Biochemist: The target is UPF0235 protein ENV53_11625 from a Candidatus Aminicenantes bacterium, possibly just one domain: MKKIRSEAETLLFKVRVKTKSSRPGVEVLGNDELLVRVRAAPERGQANEELCQLLARYFNRPRQAVTIISGVTSSSKRVVIEGVESASKPASGGKK

The starting antibody Fv, numbered sequentially along each chain, is: VH: QVQLVQSGAEVKKPGASVKVSCKASGYIFTGDYIHWVRQAPGQGLEYMGWISHEKGRTNYAQKFQGRVTMTRDTSISTVYMEVRRLRSDDTAVYYCATTVNGKAVWGQGTLVTVSS VL: DIVMTQSPSSLSASVGDRVTITCRASQNINELLHWYQHEPGKAPKLLIYAATTLTGGVTSRFSGSGSGTDFTLTISTLQPEDFATYYCLQTYSSPRTFGGGTKVDIK

The two are predicted to dock like this:
């Protein structure tokens, strides 16, 4: 009948962050890689918080579902998003 | 501090049902997924499935499809896991678990003993 | 379902030993492999998240490596509190699946 892939409950991305952007947003660079532009400067965790909020919105998940697991002080980070259903996964190479 | 508090141990006969509760303390479930895991004596950890607290959606591992029902009561931040038509090999410690702000949180476990 | 094959199923070791435990997935799971420590009578304890990330409050004697299908948990210098059973868990695809476990006993 129809084949339904099991829903992926946890996604892990390598995220490149650009700060002080006038055009905040999420760009998919590959199946497991994102470019995220934030308005905030890199200091005092503001860029990290904006990053997580943008990703939460992009994946239609609450903020607490998004965690930076490595690279907190780096422009290259590993980020986990919990509880993502298959319909919310980004298409390869797309922008949102 | 977030805690998951489960209902107490139960003894059941084969053919009966058991319903285990899992309540958040110091935290209100929102869009979280709550997972259920069991461990039979002398065996490894066995994943059972999840419930989305906000939407009530469920996903059961194939072994448990048709015998397990997960439900929730959003007004008291509680989820329930029910196993029907119990057999002796359903004797296990049952755990609920979730991830909150990147951290794993587990209930204390509920021993269910099925004996004739 | 994704099958997680864990080895060895048990081992005996002495305090101070280097212990290595492996987990193999039946298909690519990227880095979505987690390591748990479990003692009877207690809830499982997350040690390593996403193959390599040490969880807060976990001693640096524990480390994880691997991606794709082959993963390793290493205990650099075994301590008395490390005698437990260790499980890998994949969360790449539903249903989540555990490895069979590795019991680490005192020699």
């Amino acid at each position: 009948m129809k084949k339904i892939r099991s829903e992926a409950e946890t996604l892990l991305f390598k995220v490149r962050v650009k700060t002080k952007s006038s055009r905040p947003g999420v760009e998919v660079l590959g199946n497991d890689e994102l470019l995220v532009r934030v308005r905030a400067a890199p200091e005092r965790g503001q860029a990290n918080e904006e990053l997580c909020q943008l990703l939460a919105r992009y994946f239609n998940r609450p903020r607490q579902a998004v965690t930076i697991i490595s690279g907190v002080t780096s422009s290259s980070k590993r980020v986990v998003i919990e509880g993502v259903e298959s319909a919310s996964k980004p298409a390869s190479g797309g922008k949102k | 501090q977030v805690q998951l508090v489960q209902s107490g141990a139960e003894v059941k006969k084969p053919g009966a049902s058991v319903k285990v509760s899992c309540k958040a303390s110091g935290y209100i479930f929102t869009g979280d997924y709550i997972h259920w895991v069991r461990q039979a004596p002398g065996q490894g950890l066995e994943y059972m499935g999840w419930i989305s607290h906000e939407k009530g959606r469920t996903n059961y591992a194939q072994k448990f499809q048709g015998r397990v029902t997960m439900t929730r009561d959003t007004s008291i931040s509680t989820v329930y896991m029910e196993v029907r038509r119990l057999r002796s090999d359903d004797t296990a410690v049952y755990y609920c678990a979730t991830t909150v702000n990147g951290k794993a949180v587990w209930g204390q476990g509920t021993l269910v003993t099925v004996s004739s | 379902d994704i099958v997680m094959t864990q080895s060895p199923s048990s081992l005996s070791a002495s305090v101070g030993d280097r212990v290595t435990i492996t987990c193999r997935a039946s298909q690519n799971i990227n880095e979505l492999l987690h390591w748990y420590q479990h003692e009877p009578g207690k809830a499982p304890k997350l040690l390593i998240y996403a193959a390599t990330t040490l969880t807060g409050g976990v001693t640096s004697r524990f480390s994880g490596s691997g991606s794709g299908t082959d993963f390793t948990l290493t205990i650099s210098t075994l301590q008395p509190e490390d005698f437990a059973t260790y499980y890998c868990l994949q969360t790449y695809s539903s249903p989540r699946t555990f490895g069979g476990g590795t019991k680490v006993d005192i020699k």

Where do they meet?

Structural biologist: The heavy chain faces target Arg61, Gln64, Thr67 and the Glu82–Glu85 loop. The light chain covers the loop around Glu7 and Thr10, and strands carrying Leu12, Ile69, Arg78 and Val80. All structures and binding outcomes here are computed, not measured.

Biochemist: What does heavy-chain Y33H with light-chain T53L do?

Structural biologist: This variant is predicted to bind better and becomes the parent. In CDR-H1, His33 gives up tyrosine's contact with target Arg61, keeps the hydrogen bond to Glu85 and adds one to the Gly83 backbone. In CDR-L2, Leu53 loses threonine's hydrogen bond to target Arg78 but offers Ile69 a more hydrophobic partner. Either substitution could be responsible.

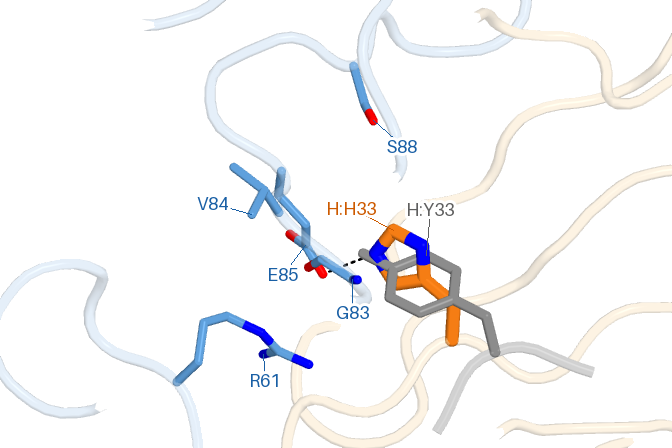
Heavy-chain Y33H near target Arg61, Gly83 and Glu85, with the old side chain gray, the new one orange and target residues blue. Each close-up shows one of several predicted models, with close polar atoms joined by dashes; only those that persist from model to model count as bonds in the text.

Biochemist: And heavy-chain R57E/T99K with light-chain E31D/A50F?

Structural biologist: Predicted affinity is far lower, with no reliable complex. Heavy-chain Arg57 forms a salt bridge with target Glu85, so glutamate may be repelled. The shorter light-chain Asp31 might miss target Arg78, and Phe50 might crowd Ile69. Heavy-chain Lys99, beside target Glu82, cannot be judged separately.

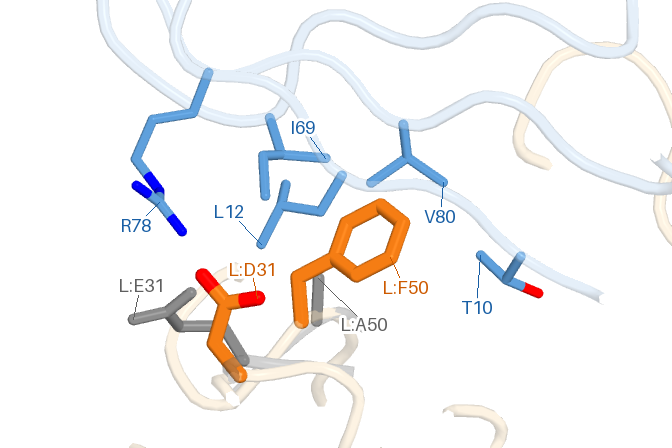
Light-chain A50F/E31D laid onto the parent's pose, near target Leu12, Ile69 and Arg78.

Biochemist: What about heavy-chain S52P with light-chain A50S/T91W/S94I?

Structural biologist: It ranks far worse, and its placement is uncertain. In the parent, heavy-chain Ser52 hydrogen-bonds to target Glu85, light-chain Thr91 to Thr10, and light-chain Ser94 to Glu9. All those hydroxyls disappear, plausibly at a cost, while light-chain Ser50 brings polarity to target Ile69.

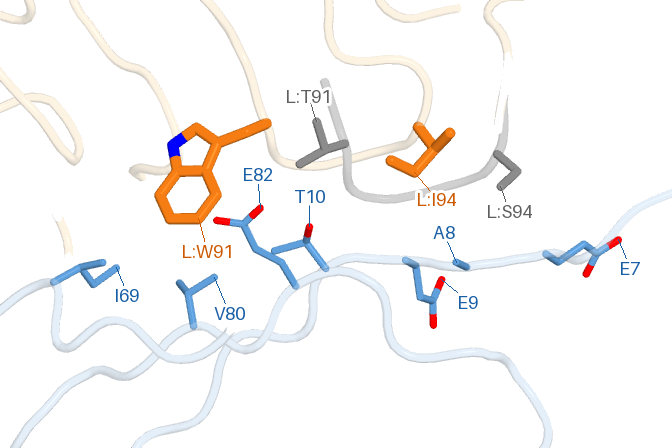
Light-chain T91W/S94I near target Glu7, Glu9 and Thr10.

Biochemist: Light-chain Y49D alone?

Structural biologist: It is expected to hurt badly, and no convincing pose emerges. Framework Tyr49 lies against target Thr67, Ile69 and Val80 and hydrogen-bonds to Glu82. Aspartate probably leaves the hydrophobic patch uncovered while bringing like charges together.

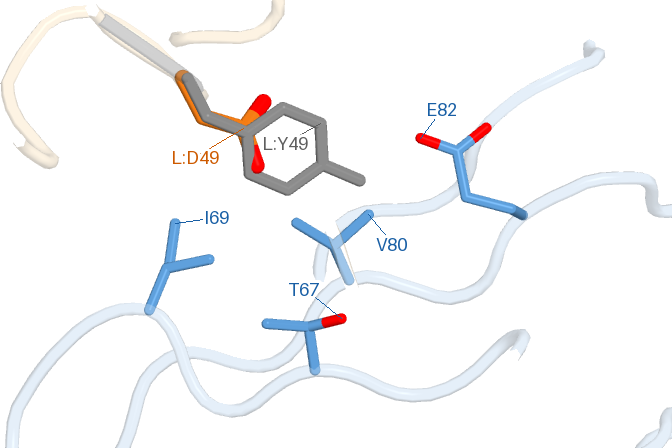
Light-chain Y49D laid onto the parent's pose, near target Thr67, Ile69, Val80 and Glu82.

Biochemist: How does heavy-chain R57Q with light-chain T91E fare?

Structural biologist: It is a much poorer predicted binder, without a dependable pose. Gln57 cannot keep the salt bridge to target Glu85. Glu91 replaces a small hydrogen-bond partner of target Thr10 with a longer acid, near an already acidic loop. Either might matter.

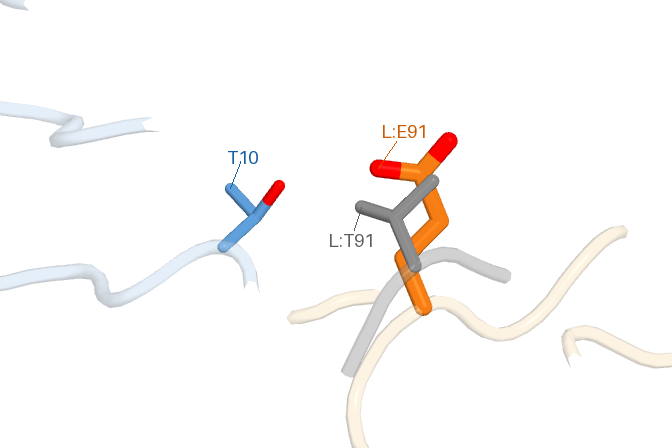
Light-chain T91E beside target Thr10.

Biochemist: Suppose we take heavy-chain H33Y/K55S/V100R with light-chain E31L.

Structural biologist: That is predicted to bind far worse and does not dock convincingly. It removes heavy-chain His33's bond to target Gly83 and light-chain Glu31's salt bridge to Arg78. Heavy-chain Val100, against target Gln64, becomes long and charged, whereas Lys55 only grazes Glu85 in the parent. The starting design accommodates Tyr33, so that reversal alone seems an unlikely explanation.

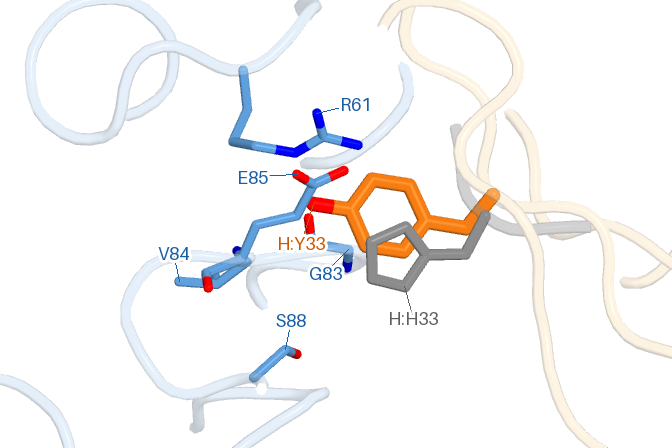
Heavy-chain H33Y laid onto the parent's pose, near target Arg61, Gly83 and Glu85.

Biochemist: And heavy-chain T30K/T58E?

Structural biologist: Predicted affinity is about the same, so the parent stays. Lys30, like threonine, only brushes target Pro62 and Gln64, and position 58 has no lasting contact either way. Heavy-chain Tyr27 loses its contact with Gln64 at no evident cost.

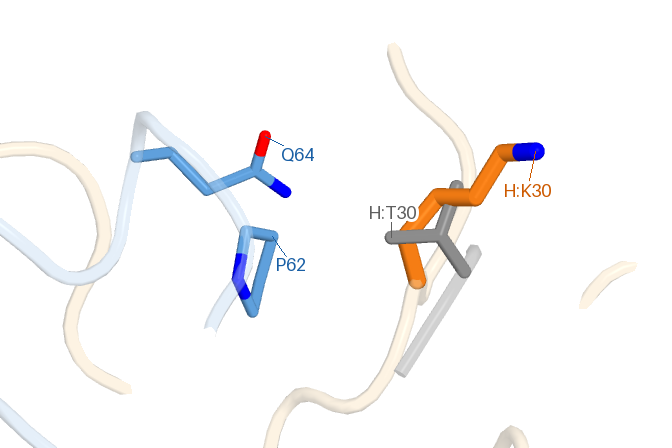
Heavy-chain T30K near target Pro62 and Gln64.

Biochemist: Heavy-chain N59E with light-chain Y49N?

Structural biologist: The pair ranks far worse, with no trustworthy complex. Asn59 has no stable target contact, so suspicion falls on losing Tyr49's ring over target Ile69 and Val80. A neutral replacement is apparently not enough, although Glu59's added charge could contribute.

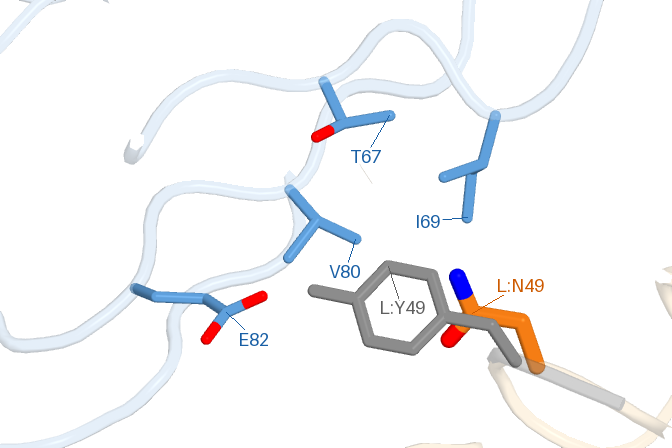
Light-chain Y49N near target Thr67, Ile69, Val80 and Glu82.

Biochemist: What happens with heavy-chain T99I?

Structural biologist: It is expected to help and is carried forward. This CDR-H3 position rests against target Glu82 before and after. Isoleucine keeps threonine's branched shape and may fill the space better, but the contacts don't explain the gain; heavy-chain Asp32 even loses a hydrogen bond to target Gln64.

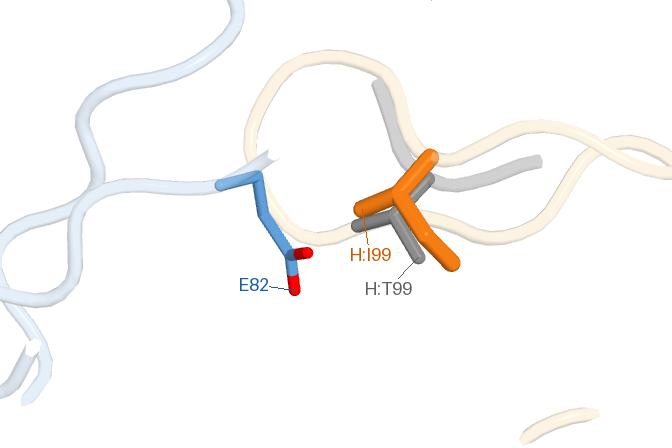
Heavy-chain T99I beside target Glu82.

Biochemist: And light-chain Y49D on this parent?

Structural biologist: Predicted affinity is again far lower, and the pose is unreliable. Tyr49 here also leans on target Glu82, besides hydrogen-bonding to it and covering Ile69 and Val80. A short acid probably cannot do those jobs.

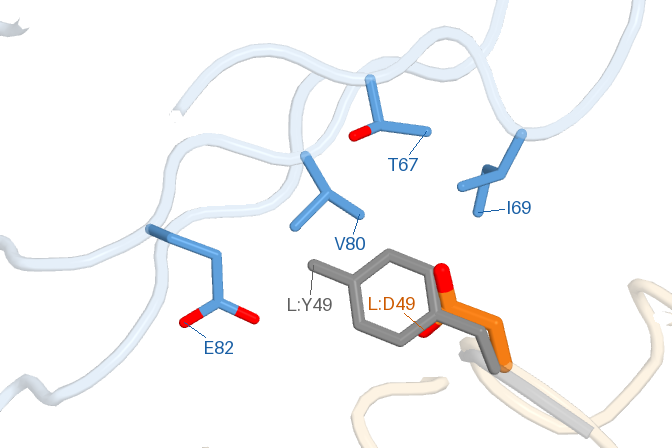
Light-chain Y49D laid onto the parent's pose, near target Ile69, Val80 and Glu82.

Biochemist: How about heavy-chain R57L/V100I with light-chain T91S/S94R?

Structural biologist: This is a better predicted binder and the new parent. In CDR-L3, Arg94 replaces serine's hydrogen bond to target Glu9 with a salt bridge and reaches the backbones of Ala8 and Val84. Ser91 still hydrogen-bonds to target Thr10. Heavy-chain Leu57 touches target Glu85 without arginine's salt bridge, but heavy-chain Lys55 now supplies one, so position 57 need not be positive. Heavy-chain Ile100 stays against target Gln64. Arg94 is an appealing explanation, though nothing isolates it.

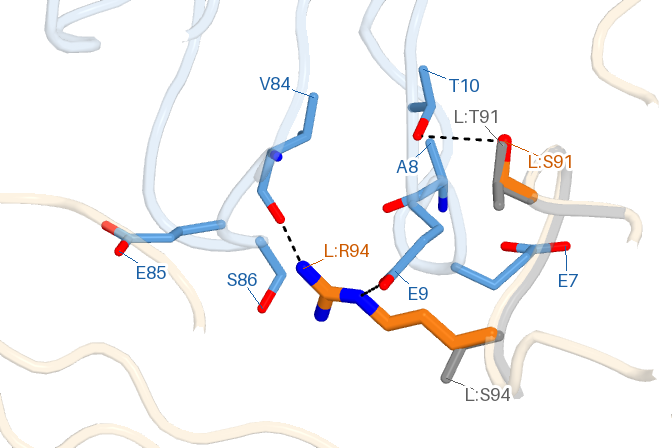
Light-chain S94R/T91S near target Ala8, Glu9, Thr10 and Val84.

Biochemist: Heavy-chain Y27L with light-chain L53H?

Structural biologist: It ranks about level, and neither substitution is kept. Leu27 drops tyrosine's hydrogen bond to target Gln64. His53 stays against target Ile69 and adds a bond to its backbone, while a few contacts elsewhere lapse. Gains and losses may cancel.

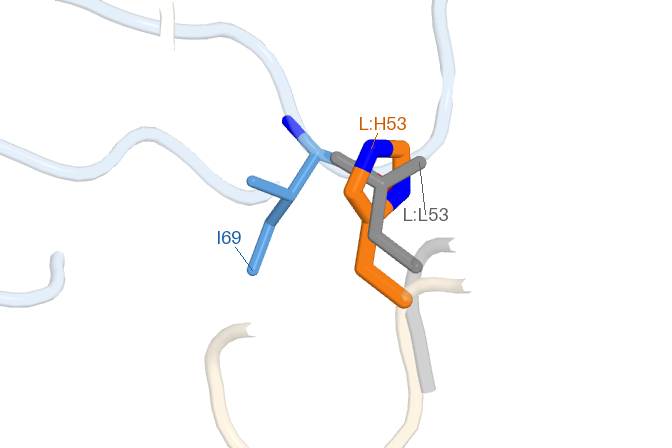
Light-chain L53H beside target Ile69.

Biochemist: What does light-chain L32Y do?

Structural biologist: It is predicted to bind much worse, with no credible pose. Leu32, in CDR-L1, nestles among target Thr10, Leu12 and Val80. Tyrosine is probably too large and polar for that mostly hydrophobic niche.

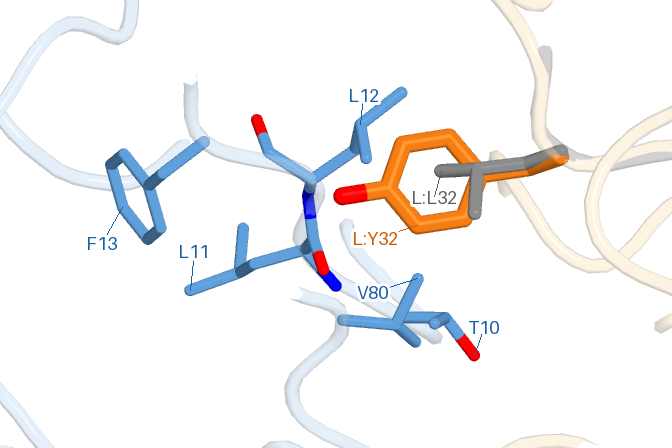
Light-chain L32Y laid onto the parent's pose, near target Thr10, Leu12 and Val80.

Biochemist: And heavy-chain H33F/K55R/N101S with light-chain L32R?

Structural biologist: This variant ranks far worse and cannot be placed reliably. Light-chain Arg32 would push a long, charged group into that same niche. Heavy-chain Phe33 cannot make histidine's hydrogen bonds to target Gly83 and Glu85. Heavy-chain Arg55 keeps the charge facing Glu85, and Ser101 shortens a side chain touching Gln64. The first two look the likelier causes.

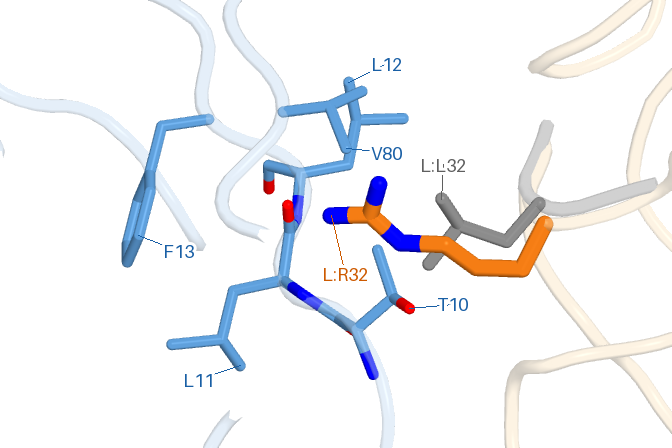
Light-chain L32R laid onto the parent's pose, near target Thr10, Leu12 and Val80.

Biochemist: Heavy-chain E54D?

Structural biologist: Predicted affinity is essentially unchanged, so the parent remains. Neither acid makes lasting contact with the target, and heavy-chain Ser52 loses its hydrogen bond to target Glu85 without apparent penalty.

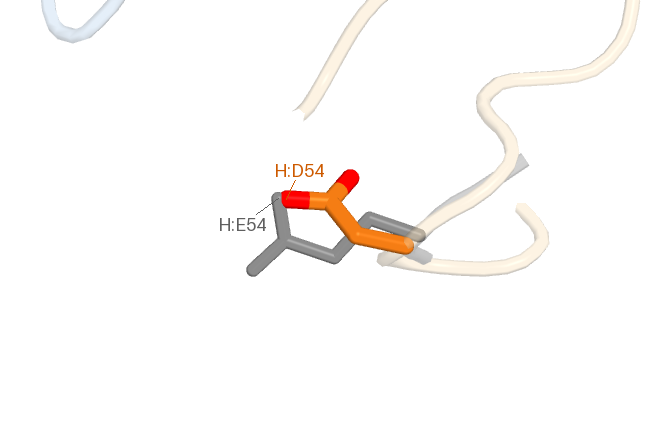
Heavy-chain E54D, with no target residue close enough to draw.

Biochemist: Which design is best overall?

Structural biologist: The one with heavy-chain Y33H/R57L/T99I/V100I and light-chain T53L/T91S/S94R. It has a confidently modelled interface and is predicted to bind far better than the start: VH: QVQLVQSGAEVKKPGASVKVSCKASGYIFTGDHIHWVRQAPGQGLEYMGWISHEKGLTNYAQKFQGRVTMTRDTSISTVYMEVRRLRSDDTAVYYCATIINGKAVWGQGTLVTVSS VL: DIVMTQSPSSLSASVGDRVTITCRASQNINELLHWYQHEPGKAPKLLIYAATLLTGGVTSRFSGSGSGTDFTLTISTLQPEDFATYYCLQSYSRPRTFGGGTKVDIK

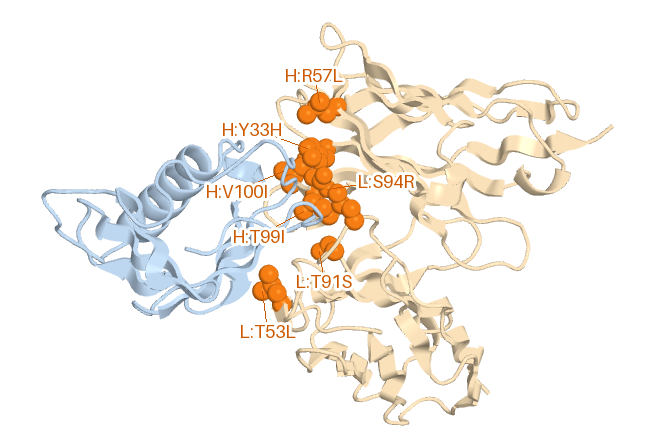
The final complex, with the target pale blue, the binder pale orange and side chains differing from the start as orange spheres.

Biochemist: So what does this target want?

Structural biologist: The predictions favor hydrophobic cover for target Leu12, Ile69 and Val80, from light-chain Leu32 and Tyr49, and isoleucine at heavy-chain 99 against Glu82. These have the clearest support, from single substitutions.

Less directly, they favor hydrogen-bond donors and positive charges facing the acidic loops: heavy-chain His33 and Lys55 for target Glu85, light-chain Arg94 and Arg96 for Glu9, and Arg96 for Glu82 too. A small hydroxyl at light-chain 91 suits target Thr10.

They argue against short polar or acidic residues at light-chain 49, bulk at light-chain 32, and probably acids facing target Glu85. Heavy-chain 30, 54 and 58 appear tolerant, but the substitutions tried there bring no predicted gain.